Changes to a 92-residue minibinder against a CapF domain protein

The target is a bacterial protein containing the C-terminal domain of the capsular polysaccharide assembling protein CapF.

Target sequence: MTENGALPPSDRVHPPTYERRDERGDFVEIVNEGPWETVIHGRMHAGATLGQHYHKECRALFYLVSGRAEVSIVHLAEGGQRSREVLGPRQGIYLLPYETHKIHFTEESAFVLLKSYRYDPEKPDVYPHPIA

Starting binder sequence: EEVLKFTAGNLVAVKDGNTLFVYDRFDDLVAELPEKKENRYELKRYIKVEFSLFAALSSKGFSSAEYDEDKGEVSLYDPSDSSAALKFKKIK

Co-folded model of the target and the binder:
């Protein structure tokens, strides 16, 4: 535990596996492992909130292209232990099975979301767990 | 562990305890409807969406839902026209 009783910073923040910048622009290798079945990108205004659910089988990687987001997780498989990370540009976080998550954007943000499962409305892997 | 799921196109309604949650294709929570009477639900919170996706209910401010256990159906109702329901079928 830290001196304020807060959980220590997690190594859950996933930096790019490779980056390169030159006069044309830059490249960011978000992740170099898989497979990933669904790739989503989006933009959110400051103040937007996503999540408040968990999956039993699907894992996800949330990657912030620009902006700032606070990610809160309740680890349901570990007795409801809580953790919190702050993401800036070019940072990601894995959202694992039985991890209820809430993503709160504190700036105008752009993100990429990778999911290990394809969307199938006949077999949805979503379970409610609101985080107050 | 009484989680029941129902589908309608790109939407999934999840009945968990005393609340009906509606998720879209992105697993984003678009509506939350707590139970007010047995199998009757009233809208607490929703996300306004553009008409071309799920706008018919959210843009018109649907306000209630009903679970029909015998049919395995959840219906979300337009408050001005109960015949204009969006029906979700229970997932087998």
């Amino acid at each position: 535990m830290t001196e304020n009783g807060a959980l220590p910073p997690s190594d859950r923040v996933h930096p790019p596996t490779y980056e390169r910048r030159d006069e044309r622009g830059d490249f960011v290798e978000i992740v170099n492992e898989g497979p990933w079945e669904t790739v989503i990108h989006g933009r959110m205004h400051a103040g937007a909130t996503l999540g408040q659910h968990y999956h039993k089988e699907c894992r996800a990687l949330f990657y912030l292209v620009s902006g700032r987001a606070e990610v809160s997780i309740v680890h349901l498989a570990e007795g409801g232990q809580r953790s919190r990370e702050v993401l800036g540009p070019r940072q990601g976080i894995y959202l694992l099975p039985y991890e209820t998550h809430k993503i709160h954007f504190t700036e105008e943000s752009a993100f990429v979301l990778l999911k290990s499962y394809r969307y199938d409305p006949e077999k949805p892997d979503v379970y409610p767990h609101p985080i107050a | 562990e009484e989680v029941l799921k129902f589908t309608a196109g790109n939407l999934v309604a999840v009945k968990d305890g005393n609340t009906l949650f509606v998720y879209d294709r992105f697993d984003d929570l678009v509506a939350e409807l707590p139970e007010k009477k047995e199998n009757r639900y009233e809208l607490k919170r929703y996300i306004k969406v553009e008409f071309s996706l799920f706008a018919a209910l959210s843009s018109k401010g649907f306000s209630s839902a009903e679970y029909d256990e015998d049919k395995g159906e959840v219906s979300l109702y337009d408050p001005s026209d109960s015949s204009a329901a969006l029906k979700f079928k229970k997932i087998k």

All structures and binding outcomes described here are computed predictions, not measurements.

Trial 1 makes V14Y, D16I and D28M in the binder, where V14 and D16 rest on target P128 and D28 grazes target L50. When these changes enter the starting design, predicted binding declines. Y14 hydrogen-bonds to the backbone of target V126, I16 keeps the P128 contact and M28 settles against L50. However, binder K5 loses its backbone bonds to target P124 and V126, so the bulky tyrosine may be displacing it. The starting sequence remains the working design.

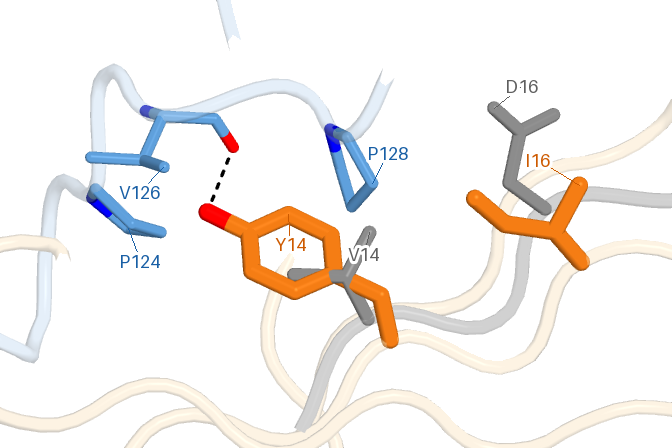
V14Y and D16I near target P124, V126 and P128, with old side chains gray, new ones orange and target residues blue. Throughout, dashed lines are the polar contacts of just the one model drawn; the text counts only contacts that most of the models share.

Trial 2 combines K5P with V14L. K5 hydrogen-bonds to target P124, V126 and Y127, and V14 touches target P128. The predicted result looks like a draw, and neither change is kept. P5 only brushes P124, while L14 covers both V126 and P128. Added nonpolar contact may offset the lost hydrogen bonds.

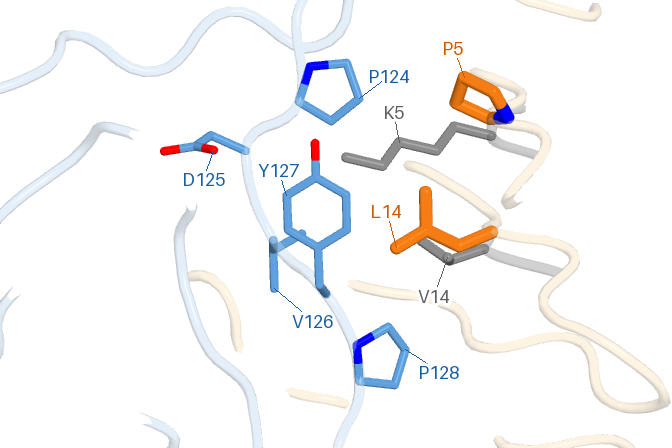
K5P and V14L beside target residues P124 to P128.

Trial 3 tests F21Y alone, at a ring lying against target P128 and P130. With this change, predicted affinity stays about level. Y21 touches both prolines, so the hydroxyl seems to add little, and F21 stays.

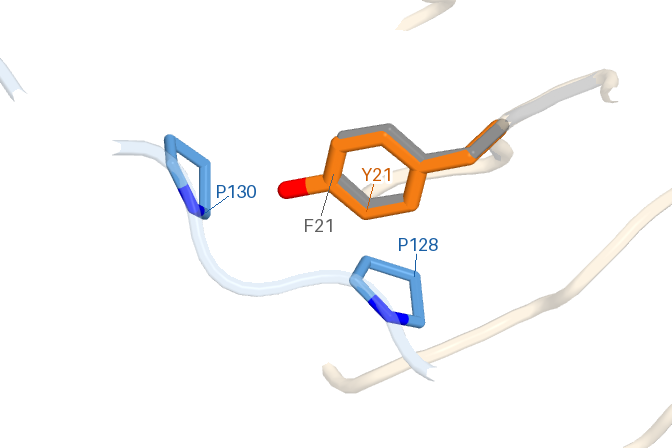
F21Y with target P128 and P130.

Trial 4 makes K5F, replacing the lysine bonded to target P124, V126 and Y127. The variant is predicted to enhance affinity and becomes the working design. F5 lies against P124 and Y127, and binder V12 gains contact with target P121. An aromatic ring probably suits these proline and tyrosine surfaces better than a flexible, charged chain.

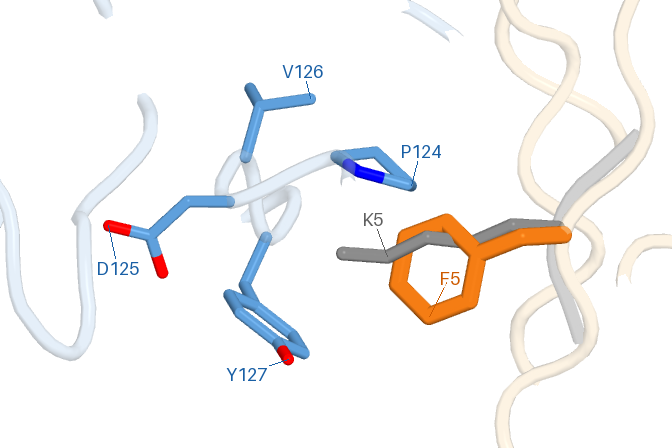
K5F beside target P124, D125, V126 and Y127.

Trial 5 introduces V3P, D27E and P34V. V3 and P34 have no consistent target contact at this stage, while D27 touches target H53, H55 and V126 and forms a salt bridge with K115. The variant's predicted affinity increases, and all three changes are carried forward. E27 keeps the salt bridge and trades the other contacts for target Y119, P3 skims target Y127, and V34 makes no lasting contact. The longer acid may reach the lysine more comfortably, but its contribution is not isolated.

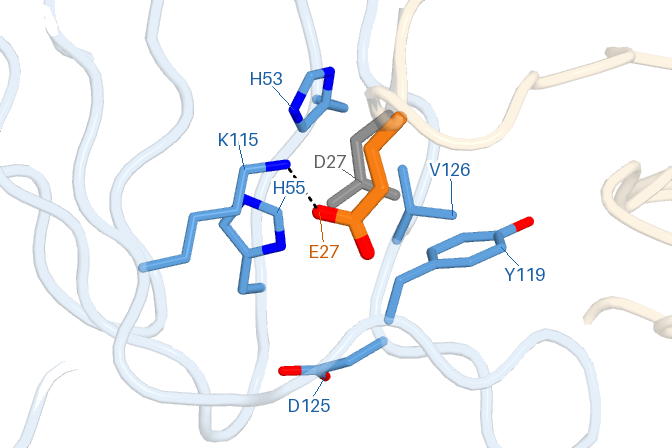
D27E among target H53, H55, K115, Y119 and V126.

Trial 6 makes F5L, V14S and D24F. F5 contacts target P124 and Y127, V14 contacts P128, and D24 grazes Y119. In terms of predicted binding, this is a large step backward. The variant has no reliably modelled position on the target. Removing a ring and making a nonpolar contact polar could both weaken the fit, as could putting phenylalanine in the loop.

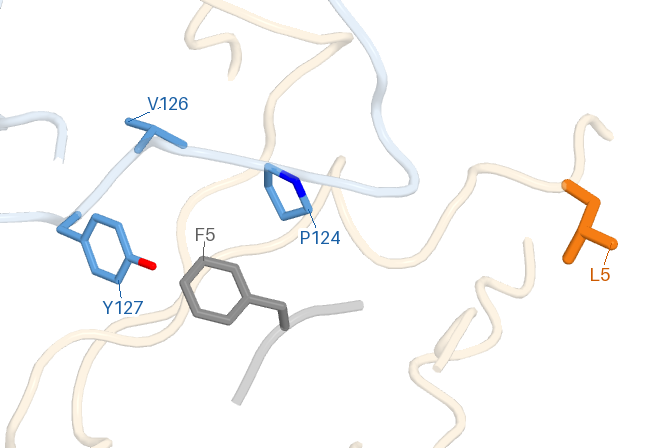
F5L laid onto the earlier design's pose, with target P124, V126 and Y127.

Trial 7 pairs Y23D with E27R. Y23 lies on target V126 and P128, and E27 meets target K115 and Y119. When both are introduced, predicted binding falls sharply. No dependable bound arrangement emerges. Either change is a plausible cause, since one puts a charge on a nonpolar patch and the other faces a lysine with a like charge.

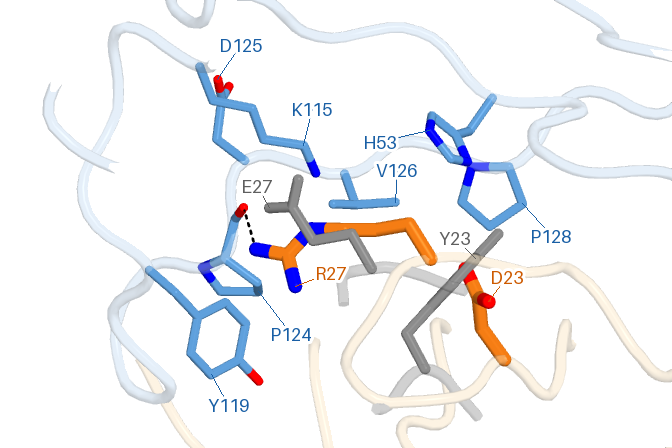
E27R and Y23D near target K115, Y119, V126 and P128.

Trial 8 makes T7I and G9I. Both old residues lightly touch target P121, and T7 also brushes E122. This variant looks like a major setback in the prediction. I7 rests on P121 and I9 has no persistent contact, which does not explain so large a drop. The loop may need glycine's backbone freedom.

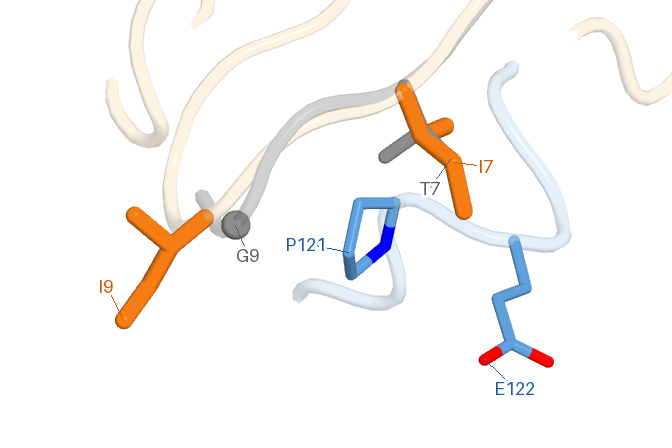
T7I and G9I near target P121 and E122.

Trial 9 combines F5Y, N10R and R25K. F5 sits on target P124 and Y127, N10 bonds through its backbone to target Y119, and R25 leans on that tyrosine. With these changes, affinity is expected to decrease greatly. All those contacts survive, and Y5 adds a bond to the backbone of target V126, so the contacts offer no explanation. The added positive charge at position 10 is one possibility.

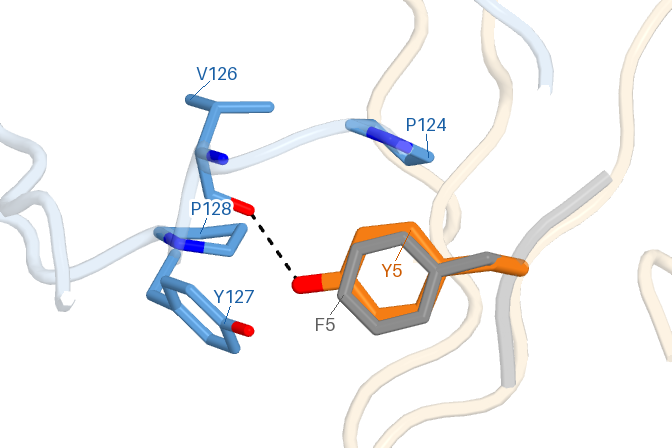
F5Y with target P124, V126, Y127 and P128.

Trial 10 makes T7L, V12L and F21V. T7 grazes target P121 and E122, V12 spans P121 and P124, and F21 spans P128 and P130. The variant is predicted to lower affinity. L7 touches P121, but L12 retains only P124, V21 retains only P128, and binder N10 loses its bond to target Y119. A poorer fit along the prolines may outweigh a new salt bridge from binder E2 to target K56.

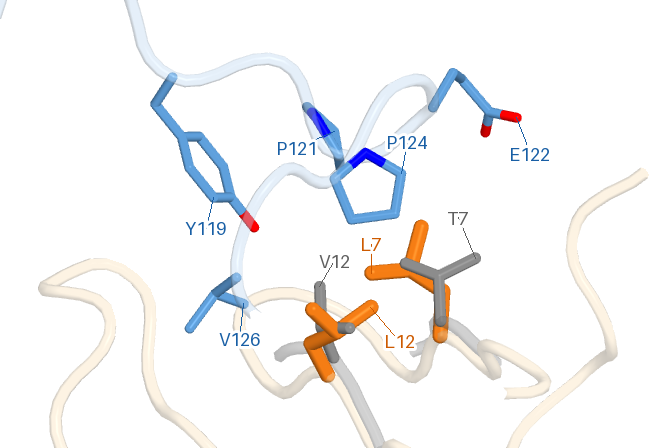
V12L and T7L near target Y119, P121, E122 and P124.

Trial 11 pairs D16N with F21E. D16 now just reaches target P128, while F21 covers P128 and P130. The variant's computed affinity decreases. N16 remains marginal and E21 touches only P128. A carboxylate is probably a poor substitute for an aromatic ring against prolines.

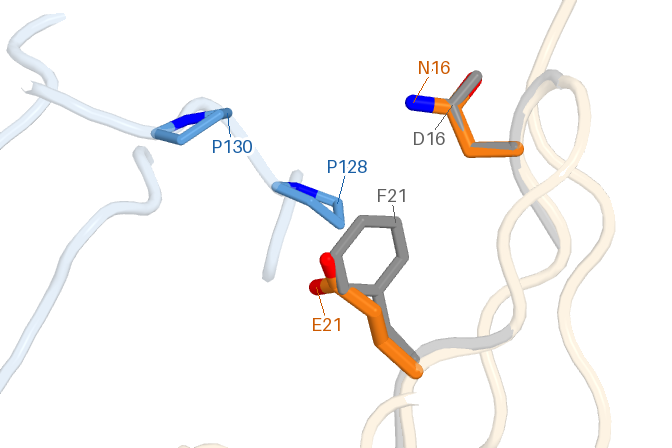
F21E and D16N with target P128 and P130.

Trial 12 makes D16E and F26Y. D16 skims target P128, and F26 rests on target I40 while its backbone bonds to K115. For predicted binding, the pair is a large loss. Both new residues keep these contacts, leaving the result unexplained. The added hydroxyl may be poorly accommodated near I40, although D16E cannot be excluded.

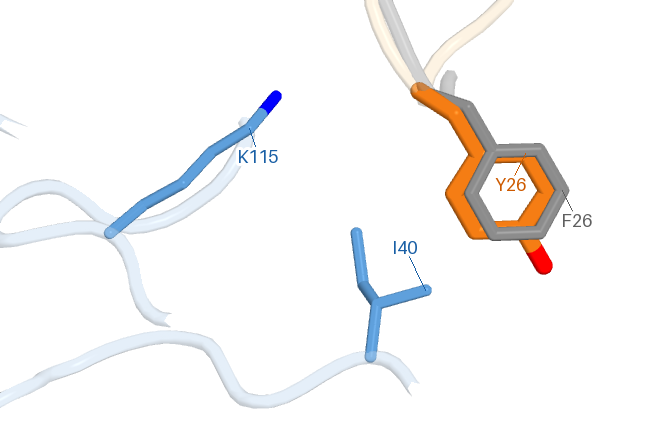
F26Y with target I40 and K115.

Trial 13 shortens three side chains through V12A, F21L and I91V. V12 touches target P121 and P124, F21 touches P128 and P130, and I91 touches E122 and P124. When these enter the working design, modelled binding declines steeply. V91 keeps its partners, but A12 loses both and L21 holds only P128. The backbone bonds from binder N10 and F26 also disappear, suggesting that reduced bulk unsettles the wider interface.

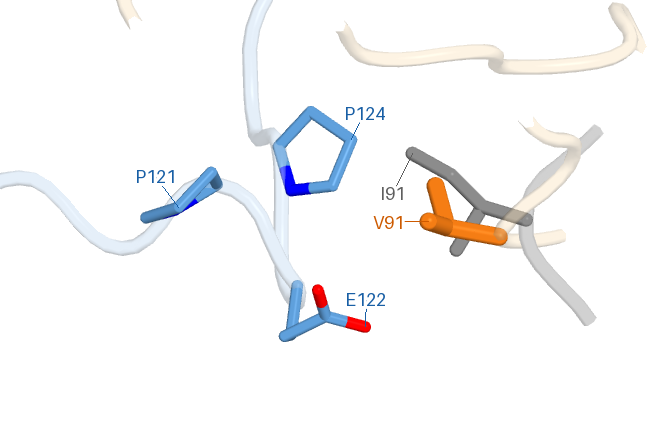
I91V near target P121, E122 and P124.

Trial 14 makes N10Y, V14N and Y23S. N10 bonds to target Y119, V14 meets P128, and Y23 meets V126 and P128. The predicted outcome looks much worse than the working design. The binder cannot be placed with confidence. Two nonpolar contacts with P128 give way to small polar groups, a likely cause, though N10Y may contribute.

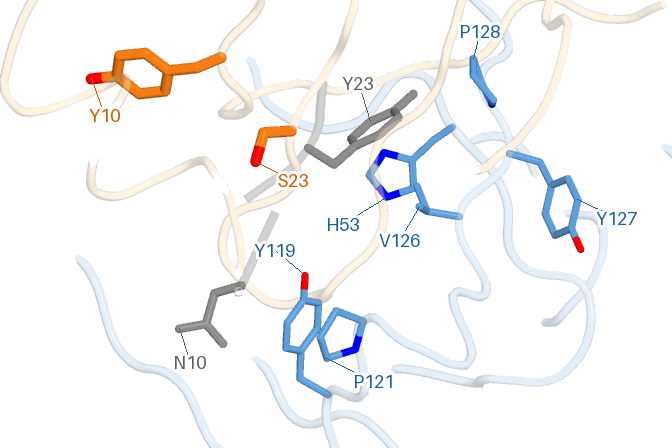
Y23S and N10Y laid onto the earlier design's pose, with target Y119, V126 and P128.

Trial 15 combines F5W, N10F and E27N. F5 contacts target P124 and Y127, N10 bonds to Y119, and E27 contacts K115 and Y119. With this combination, affinity is expected to drop substantially. W5 keeps its contacts and adds a bond to the backbone of target V126, but F10 only grazes Y119. N27 turns to target H53, H55 and V126, resembling the original aspartate without its salt bridge. Losing that charge pair and the Y119 bond probably matters.

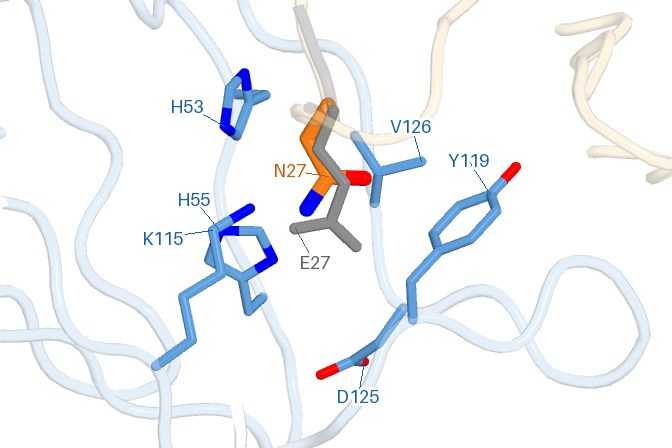
E27N among target H53, H55, K115, Y119 and V126.

Trial 16 makes L11K, E27R and I91F. L11 brushes target Y119, E27 pairs with K115, and I91 lies against E122 and P124. The variant is predicted to lower affinity severely. As in the earlier trial containing E27R, no credible complex is obtained. Repulsion from K115 fits both results, although neither tests the change alone.

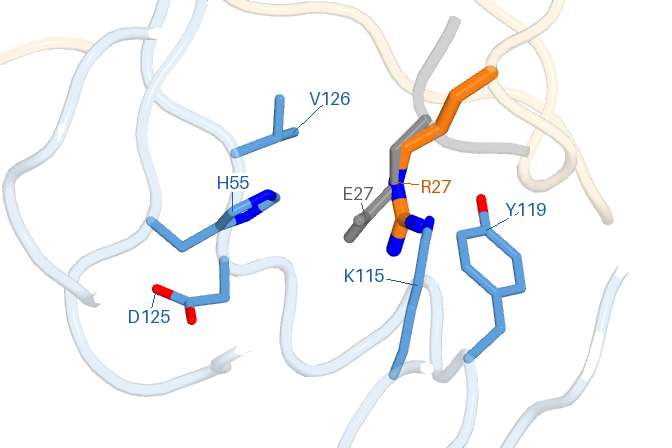
E27R laid onto the earlier design's pose, with target H55, K115 and Y119.

Trial 17 pairs N10E with D28E. The N10 backbone bonds to target Y119, and D28 makes slight contact with target L50. The variant's predicted affinity rises, and both changes join the working design. E10 preserves the backbone bond, while E28 lies along L50 and hydrogen-bonds to the backbone of target G51. Binder P3 also sits more fully on target Y127. Glutamate's extra reach at position 28 is a plausible reason, but N10E may share the credit.

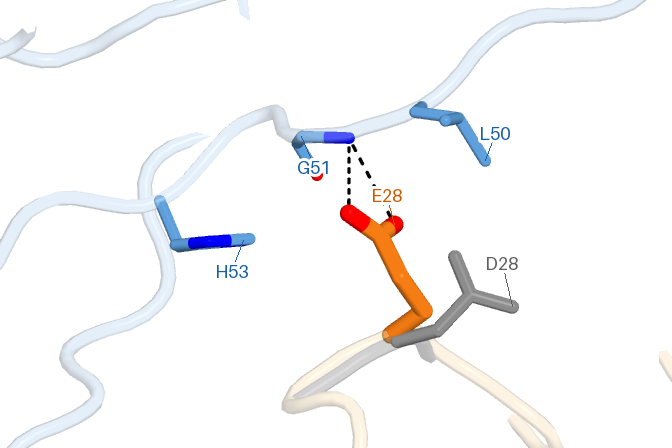
D28E beside target L50, G51 and H53.

Trial 18 makes T7H, F21Y and R25H, whose old residues touch target P121, the P128 and P130 pair, and Y119, respectively. In terms of predicted binding, the set is neither a gain nor a loss, and it is not kept. H7 adds target E122, Y21 touches only P128, and H25 stays on Y119. These positions appear to tolerate the substituted rings.

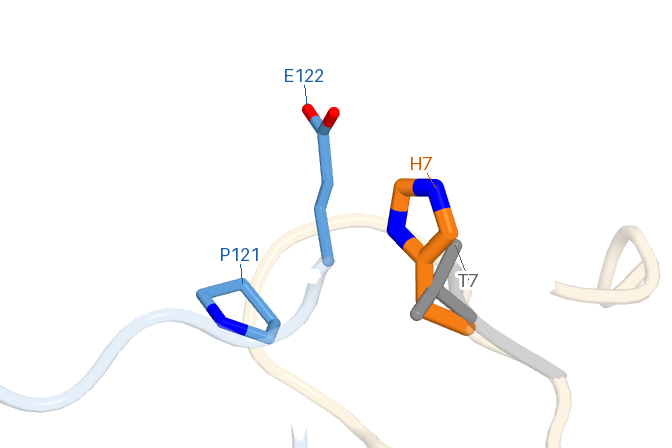
T7H with target P121 and E122.

Trial 19 pairs L4I with F21Y. L4 has no regular target contact, and F21 lies on target P128 and P130. When both are introduced, predicted binding holds steady, and neither is retained. I4 also makes no lasting contact, and Y21 again touches only P128. An aromatic ring here therefore seems to matter more than contact with P130 itself.

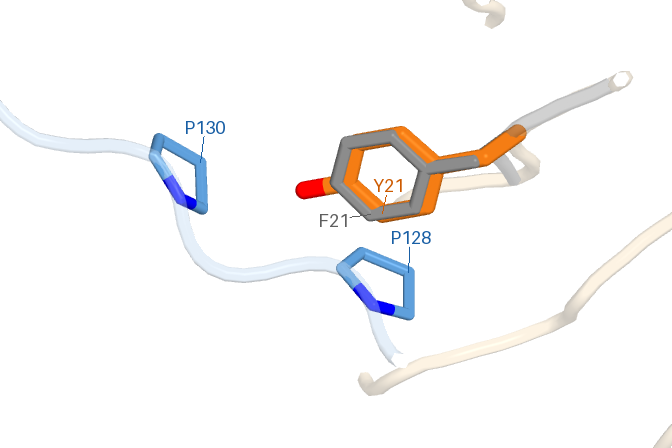
F21Y beside target P128 and P130.

The best design overall comes from trial 17 and carries V3P, K5F, N10E, D27E, D28E and P34V. It is predicted to bind far better than the starting design, with a confidently modelled interface.

Final binder sequence: EEPLFFTAGELVAVKDGNTLFVYDRFEELVAELVEKKENRYELKRYIKVEFSLFAALSSKGFSSAEYDEDKGEVSLYDPSDSSAALKFKKIK

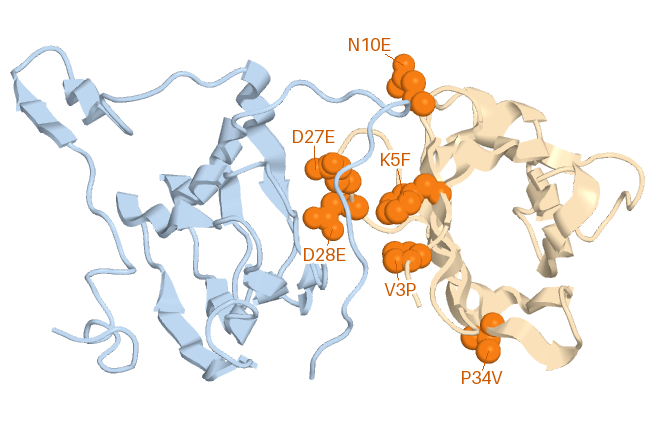
The final complex, with the target pale blue, the binder pale orange and side chains that differ from the start as orange spheres.

The predictions favor a binder that covers the target's proline-rich loop, from Y119 to P130, with well-fitted nonpolar side chains. Binder F5 against target P124 and Y127 is the only gain traced to a single change. The rest of this surface is served by binder V12 and I91 at target P124, and by V14, Y23 and phenylalanine or tyrosine at position 21 around target P128. In the binder's loops, the predictions favor F26 on target I40, an acid at position 27 facing target K115, glutamate at 28 reaching target L50 and G51, and a backbone bond from position 10 to target Y119.

Best avoided, on evidence from combined changes, are positive or neutral residues at binder position 27, small polar residues at 14 and 23, nonaromatic residues at 21, and arginine or aromatic rings at 10. Replacing G9, V12 or F26 also accompanies predicted losses. An extra hydrogen bond is no guarantee of improvement, since the variants that add one to target V126 from binder position 5 or 14 are all predicted to bind less well.